Gripping FliW, a bacterial flagellar assembly factor, posed a mixed chemical problem. The site combined aromatic and aliphatic side chains, which gain from being shielded from water, with loops whose acidic groups and exposed backbone need polar partners.

Target sequence: MPKQKQTLIIPRLGTVRLSRRDIFHFPAGLIGFEQLKDYILVGSPDMEPLRWLIAVEDPTVGLPVLLPWYVLPHYELPAAYTDVTTYVPLVVVTLAAQATQITVNLKAPIVLNIRSRQGQQLILPGDRYSATHPLMLSADVASL

Starting nanobody: EVQLVESGGGLVQAGGSLRLSCVASGITIETSIIAWYRQPPGNERDWVATIARRFIKYADSVKGRFTVSRDNAKNTLYLQMNSLEPEDTATYYCWDPRRKIWGQGTLVTVSS

In silico complex, binder last:
Amino acid sequence: MPKQKQTLIIPRLGTVRLSRRDIFHFPAGLIGFEQLKDYILVGSPDMEPLRWLIAVEDPTVGLPVLLPWYVLPHYELPAAYTDVTTYVPLVVVTLAAQATQITVNLKAPIVLNIRSRQGQQLILPGDRYSATHPLMLSADVASL
Amino acid sequence: EVQLVESGGGLVQAGGSLRLSCVASGITIETSIIAWYRQPPGNERDWVATIARRFIKYADSVKGRFTVSRDNAKNTLYLQMNSLEPEDTATYYCWDPRRKIWGQGTLVTVSS
């Protein structure tokens, strides 16, 4: 068996040391990247509140993510995913040149199971949540 | 057991200031997402501000007048309210969205 690498080089984020417990396995992958199954969640104080979900198999693939309650304080997950000791929800951010054009996909949350180290992406039913919810309202753009 | 306890409300004249406190137990304020809400008499609860680590978002109606801060040693979140208007009259609440826990609220009355 090849030994698992403990060091990963990530474009624009540099070198990250991993252990097996850092990796989340996505049996179905993520939407648009279904062939990539293993991800790590990377962040630093200077990138807060953003974190990056980086594909271990191809580190050029990284999705910026947020906790959904930063965006929408009343965001609700299905009842199956509400145990806070087990599940961590993340929502994908679509970056843009102008901050007012940055959106968040509240309709398709990524749910990490921190006990099993598995992940999956849900598509929430109905029209309650938008796939293109604005991250920053005009007031947030003026805040420095 | 997780609890959020608000205090610091009272009667204040328009143009005045108050500082509200939200003391947490059972969670760590520094690493939590916490929001301030307010409920005007006879109305629904309105979002006021959210804090996540170093980042704070404000509702347009309070931006520039209200400031959120925290004291990690006291596990306490603050809402500094300046230039108060009668429309700011409400019961003010802390909210932990992940755990779905409200505080009991603290009443602020702004008189003309």
């Amino acid at each position: 068996m090849p030994k698992q690498k403990q060091t990963l080089i990530i474009p624009r984020l540099g070198t990250v040391r991993l252990s097996r417990r850092d990796i989340f396995h996505f049996p179905a992958g993520l939407i648009g990247f279904e062939q990539l199954k293993d991800y790590i969640l990377v962040g630093s104080p200077d990138m807060e509140p953003l974190r990056w979900l980086i594909a271990v198999e191809d580190p050029t693939v990284g999705l910026p993510v947020l906790l959904p309650w930063y965006v929408l304080p009343h965001y609700e997950l299905p009842a199956a995913y509400t145990d806070v000791t087990t599940y961590v929800p993340l929502v994908v951010v679509t970056l843009a040149a102008q901050a007012t054009q940055i959106t968040v996909n509240l309709k398709a949350p990524i749910v990490l199971n921190i006990r099993s180290r598995q992940g999956q992406q849900l598509i929430l039913p109905g029209d309650r949540y938008s796939a293109t919810h604005p991250l920053m309202l005009s007031a947030d753009v003026a805040s420095l | 057991e997780v609890q959020l306890v608000e205090s610091g409300g009272g009667l204040v004249q328009a143009g005045g200031s108050l500082r509200l406190s939200c003391v947490a137990s059972g969670i760590t304020i520094e690493t939590s997402i916490i929001a301030w809400y307010r409920q005007p008499p006879g109305n629904e609860r309105d979002w006021v501000a959210t804090i996540a680590r170093r980042f704070i978002k404000y509702a347009d109606s309070v931006k520039g007048r209200f400031t959120v801060s925290r004291d990690n040693a006291k596990n306490t979140l603050y809402l500094q309210m300046n230039s108060l208007e009668p429309e700011d009259t409400a019961t003010y609440y802390c909210w932990d969205p992940r755990r779905k826990i409200w505080g009991q609220g603290t009443l602020v009355t702004v008189s003309s």

All structures and binding effects described here were predicted by computer, not measured at the bench. Residues are numbered sequentially along each chain, not by an antibody scheme. Mutations were always in the nanobody, and each variant was built on and compared with the baseline, the best design up to that point.

## Variant 1: A52V and R54Y

In CDR2, Ala52 rested on the target's Tyr70, and Arg54 hydrogen-bonded to the backbone of its Pro45. Replacing both was predicted to be damaging. No reliable pose emerged, so neither the added bulk nor the lost charge could be singled out.

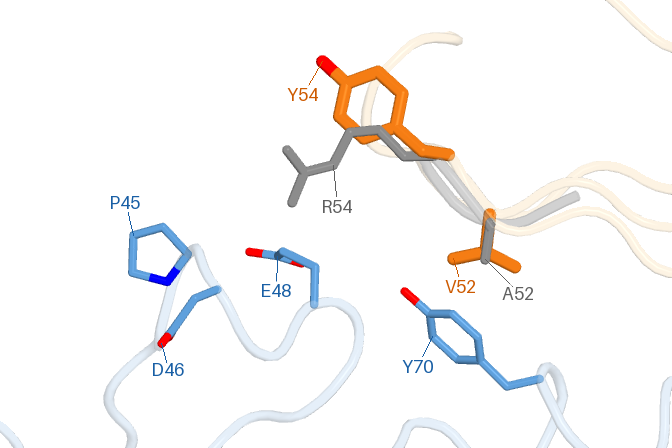
A52V and R54Y near the target's Pro45, Glu48 and Tyr70, with old side chains gray, new ones orange and target residues blue. In every panel, a dashed line is a polar contact in that particular model; the text goes by what most predictions agree on, which may be fewer bonds.

## Variant 2: I33T and P97D

Ile33 in CDR1 contacted the target's Leu67 and Trp69, while Pro97 in CDR3 lay against its Trp69 and Pro73. This variant ranked lower and lacked a dependable pose. Polar groups were probably costly to bury against such a hydrophobic patch.

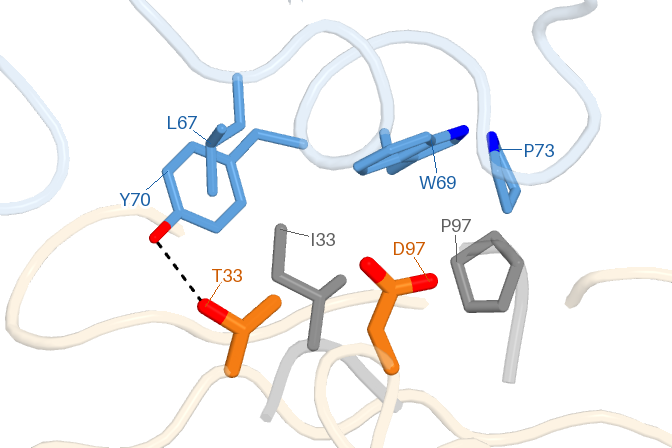
I33T and P97D beside the target's Leu67, Trp69, Tyr70 and Pro73.

## Variant 3: I34M and A52H

Ile34 in CDR1 had no lasting target contact, and Ala52 met the target's Tyr70. The pair was predicted to be tolerated, and the baseline stayed. His52 only grazed the target's Leu67 and Tyr70, and the binder's Arg53 lost its salt bridge to Glu48. A larger residue could apparently fit at 52, though it added little packing.

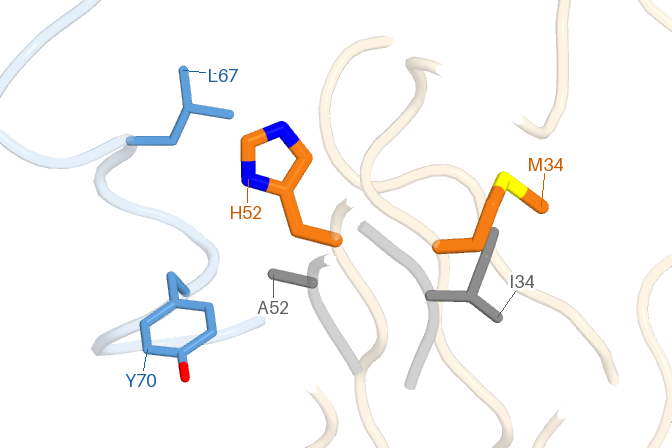
I34M and A52H with the target's Leu67 and Tyr70.

## Variant 4: R98P

Arg98 in CDR3 touched the target's Trp69 and Val84 and hydrogen-bonded to the backbone of Val84 and Tyr87. Proline was predicted to be advantageous and entered the baseline. It kept only the Trp69 contact, and the binder's Arg54 lost its bond to Pro45. The contacts did not explain the gain, but proline may have stiffened the loop in a useful shape.

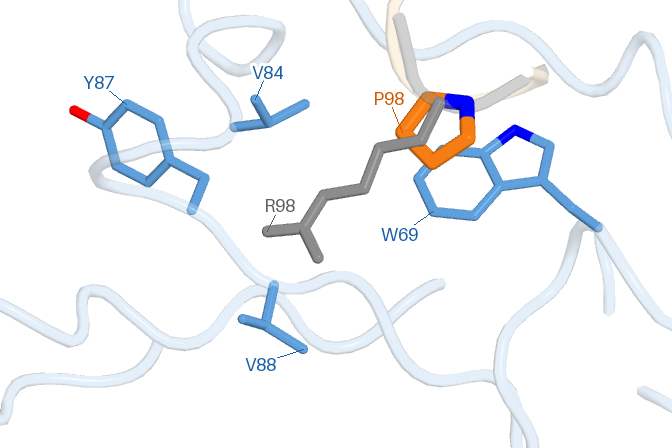
R98P near the target's Trp69, Val84 and Tyr87.

## Variant 5: W95F and P97A

Trp95 in CDR3 covered the target's Pro73 and His74, with a hydrogen bond to the Pro73 backbone, and Pro97 met its Trp69 and Pro73. The variant ranked higher, so both mutations were kept. The new residues retained the packing without that bond. The binder's Ala35 now reached Pro73, and its Lys100 bonded to the backbone of the target's Tyr75, suggesting that the smaller pair let neighbors settle closer.

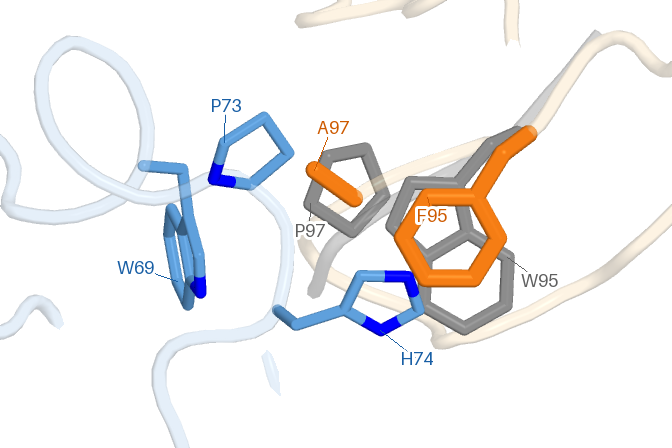
W95F and P97A against the target's Trp69, Pro73 and His74.

## Variant 6: I56N

Ile56 in CDR2 only brushed the target's Asp140 and Ser143. Asparagine left the ranking about level and was not adopted. It skimmed Asp140, while the binder's Arg54 gained contact with Glu48 and its Tyr37 lost a hydrogen bond to His74. So peripheral a side chain probably mattered little.

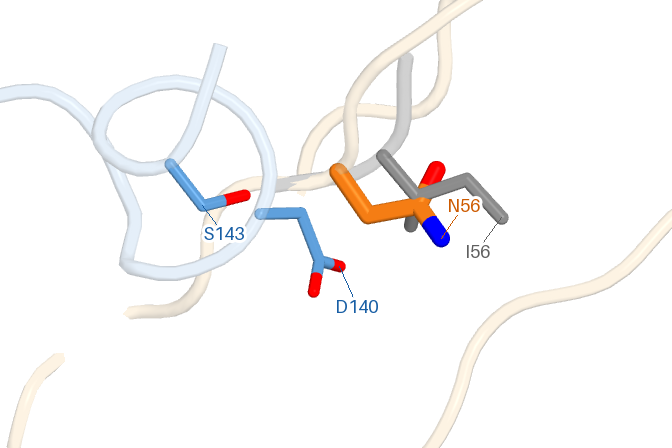
I56N near the target's Asp140 and Ser143.

## Variant 7: I51V and A52G

Ile51 in CDR2 made no consistent target contact, and Ala52 sat on the target's Tyr70. Trimming both was predicted to be strongly advantageous, giving a new baseline. Val51 and Gly52 lightly touched the target's Leu144, and Gly52 also grazed Tyr70. The binder's Arg54 now packed against Pro45 and Glu48, and its Lys63 formed a salt bridge with Asp140. CDR2 may have seated better, although the two mutations' shares were unknown.

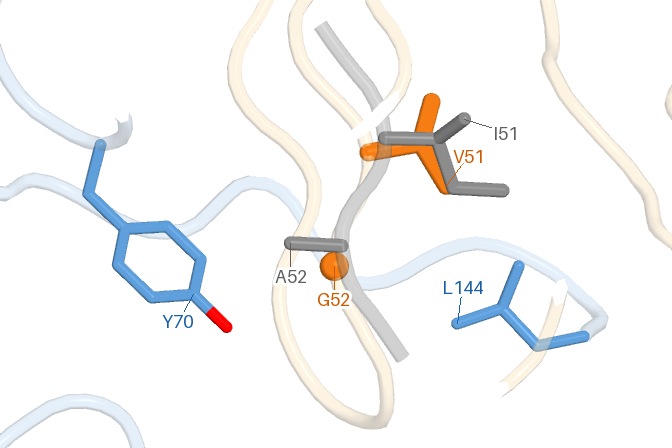
I51V and A52G with the target's Tyr70 and Leu144.

## Variant 8: F55W

Phe55 in CDR2 lay among the target's Pro49, Tyr70, Leu137 and Ala139. Tryptophan was predicted to be tolerated, with no clear gain, and was set aside. It traded Leu137 for the target's Glu48, against which the binder's Arg54 stopped packing. The larger ring seemed merely to redistribute contacts.

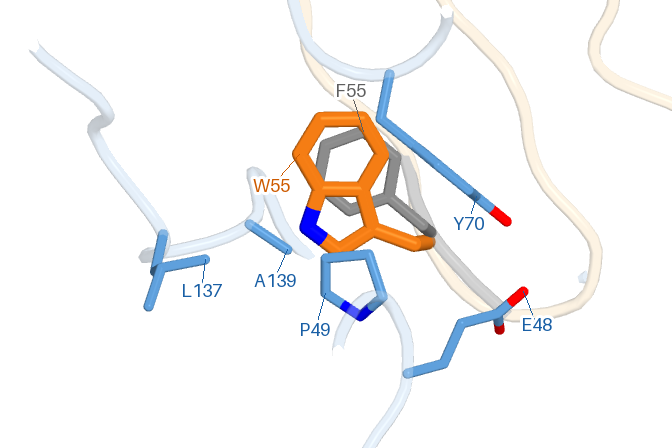
F55W among the target's Glu48, Pro49, Tyr70, Leu137 and Ala139.

## Variant 9: A97P and P98R

Ala97 touched the target's Trp69 and Pro73, and Pro98 touched its Trp69. With both starting residues restored, the design ranked far lower. Arg98 recovered its bond to the target's Val84 backbone, but the binder's Ala35 and Phe95 lost Pro73, and its Lys100 lost His74. One hydrogen bond and a new contact from the binder's Trp47 to Pro73 apparently could not offset the looser fit.

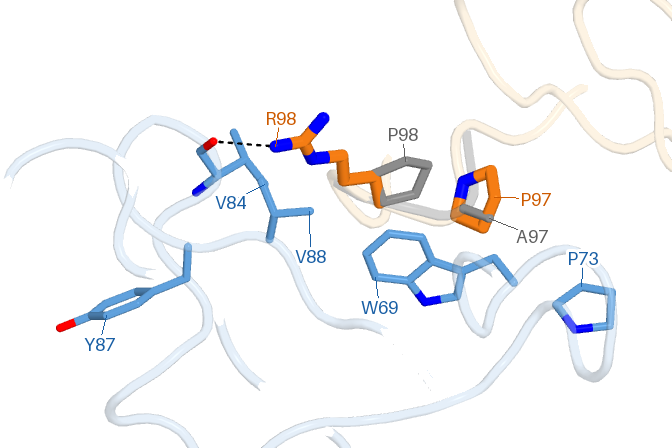
A97P and P98R near the target's Trp69, Pro73 and Val84.

## Variant 10: I33W and P98W

Ile33 now packed against the target's Leu67, Trp69 and Tyr70, with Pro98 also on Trp69. Two tryptophans were predicted to be severely damaging. No trustworthy pose was found, plausibly because the large rings crowded an already occupied surface.

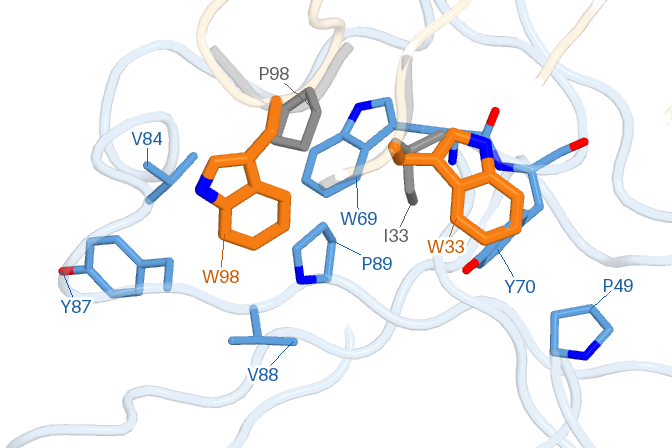
I33W and P98W, laid onto the baseline's pose, near the target's Trp69, Tyr70 and Val84.

## Variant 11: I56V

By this stage, Ile56 touched the target's Leu144 and shared a backbone-to-backbone hydrogen bond with its Asp140. Valine ranked about the same, leaving the baseline unchanged. It retained only a glancing contact with the target's Val141, again suggesting little dependence on this side chain.

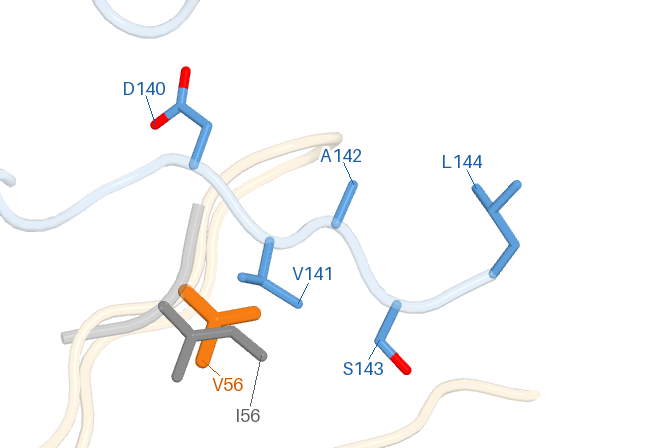
I56V beside the target's Asp140, Val141 and Leu144.

## Variant 12: I33A

Ile33 spanned the target's Leu67, Trp69 and Tyr70. Shortening it to alanine ranked far lower. Ala33 reached only Tyr70, and the binder's Lys100 lost its packing on His74. This single mutation implied that isoleucine's extra carbons filled an important hydrophobic space.

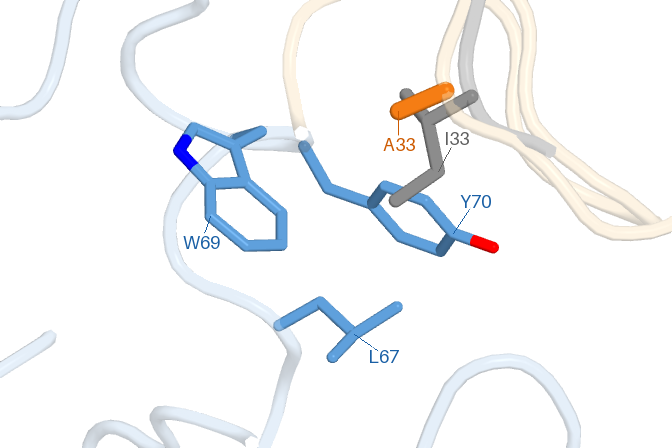
I33A facing the target's Leu67, Trp69 and Tyr70.

## Variant 13: I33F and Y58S

Ile33 occupied that same patch, while Tyr58 in CDR2 packed on the target's Asp140 and made a backbone hydrogen bond to it. The combination was predicted to be highly damaging. Phe33 kept all three partners, but Ser58 made no steady contact. The binder also lost Lys63's salt bridge and Phe55's contact with Pro49. A weakened hold on Asp140 was a likely cause, though a poorly fitting ring at 33 could have contributed.

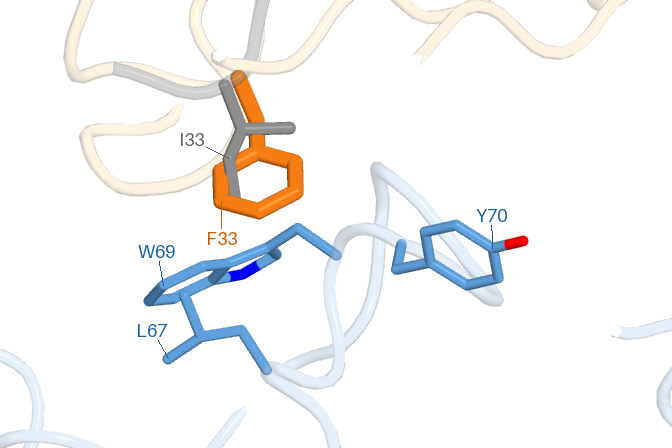
I33F against the target's Leu67, Trp69 and Tyr70.

## Variant 14: R99V

Arg99 in CDR3 leaned on the target's Val84. The valine variant ranked much lower. Val99 scarcely reached Val84, and the binder lost both Lys63's salt bridge and Lys100's packing on His74. Arginine's long side chain may have helped steady the whole pose.

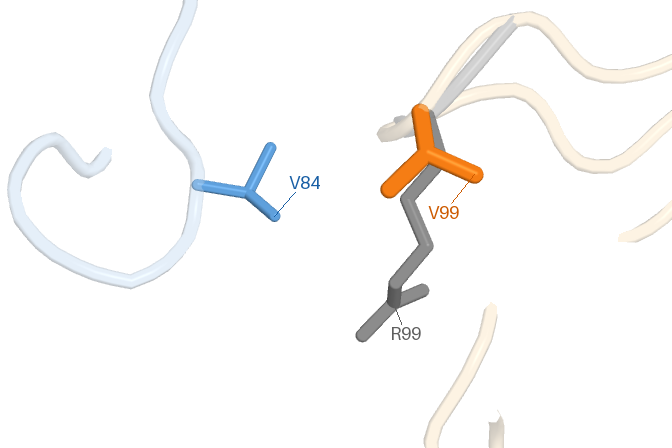
R99V next to the target's Val84.

## Variant 15: G52P and F55Y

Gly52 grazed the target's Tyr70 and Leu144, and Phe55 contacted its Pro49, Tyr70, Leu137 and Ala139. Together the mutations were predicted to be damaging, and the pose moved. Pro52 packed on Tyr70, while Tyr55 met Glu48 and Pro49 and made a backbone hydrogen bond to Tyr70, but gave up Leu137 and Ala139. Proline's rigidity or the added hydroxyl may have displaced CDR2.

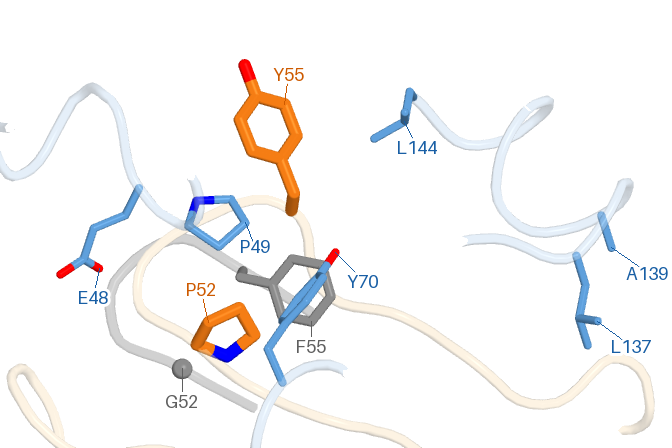
G52P and F55Y among the target's Glu48, Pro49, Tyr70 and Leu137.

## Variant 16: A97P

Ala97 lay against the target's Trp69 and Pro73. Proline alone ranked lower, though less sharply than with P98R. It kept both contacts, but the binder's Lys100 lost its packing on His74. This supported a contribution from alanine in variant 5, perhaps through a better loop shape.

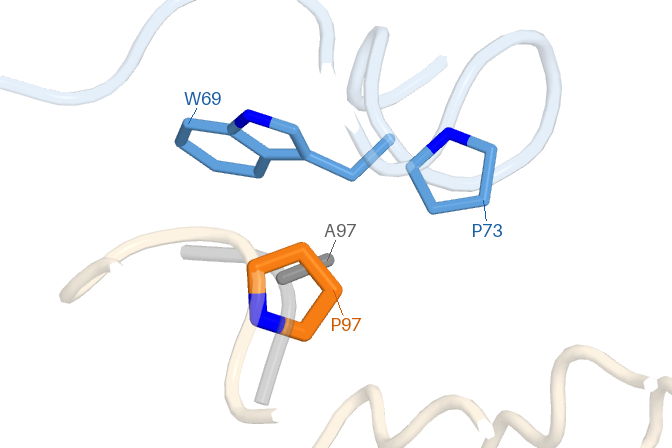
A97P beside the target's Trp69 and Pro73.

## Variant 17: I29L and F55W

Ile29 in CDR1 had no persistent target contact, and Phe55 touched the target's Pro49, Tyr70, Leu137 and Ala139. The pair was predicted to be advantageous and became the baseline. Trp55 packed on Glu48, Pro49, Tyr70 and Ala139, with hydrogen bonds to Glu48 and the Leu137 backbone. The binder's Arg53 and Lys57 gained bonds to the target's Glu48 and Ser138, respectively. Since F55W alone had been neutral, Leu29 presumably helped, alone or with tryptophan, despite making no steady contact itself.

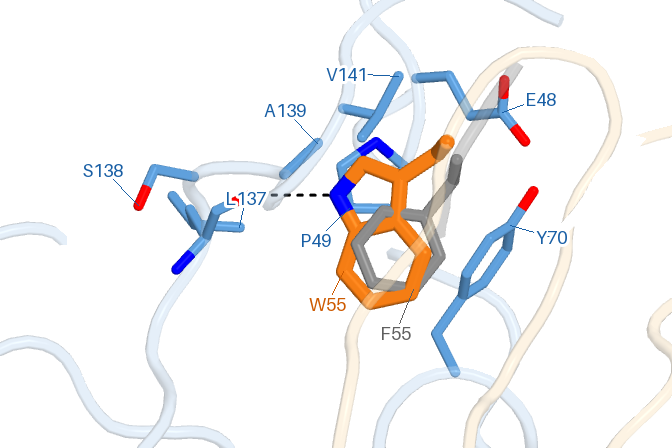
F55W surrounded by the target's Glu48, Pro49, Tyr70, Leu137, Ser138 and Ala139.

## The resulting design

Variant 17 was the best overall, ranking far higher than the start with a confidently predicted interface. It carried I29L, I51V, A52G, F55W, W95F, P97A and R98P.

Final nanobody: EVQLVESGGGLVQAGGSLRLSCVASGITLETSIIAWYRQPPGNERDWVATVGRRWIKYADSVKGRFTVSRDNAKNTLYLQMNSLEPEDTATYYCFDAPRKIWGQGTLVTVSS

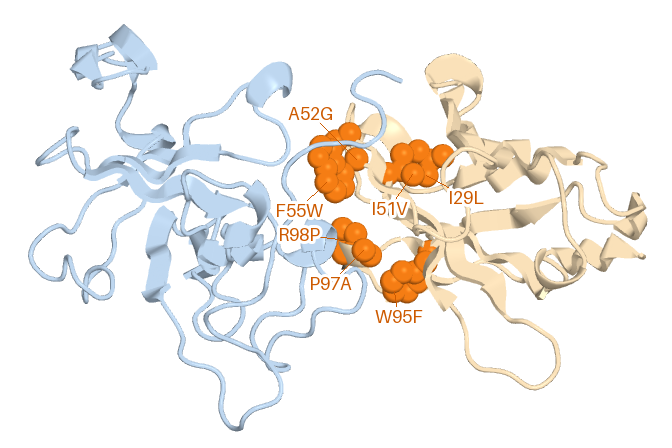
The final complex, with the target pale blue, the binder pale orange and the side chains that differ from the start as orange spheres.

The predictions favored snug nonpolar cover for the target's Leu67, Trp69, Tyr70, Pro73 and His74. The binder supplied it with branched Ile33, compact Ala97 and Pro98, and aromatic Tyr37, Phe95 and Trp102, while long Arg99 reached the target's Val84. In CDR2, the favored arrangement was Val51 with Gly52 and an aromatic residue at 55, with Trp55 preferred alongside Leu29. The binder's Tyr58 and positively charged Lys63 held the target's Asp140, whereas position 56 was permissive.

The predictions argued against shortening the binder's residue 33 or 99 and against proline at 97. Polar residues at 33 and 97, large rings at 33 and 98, and serine at 58 also looked unfavorable, although these were tested only in pairs.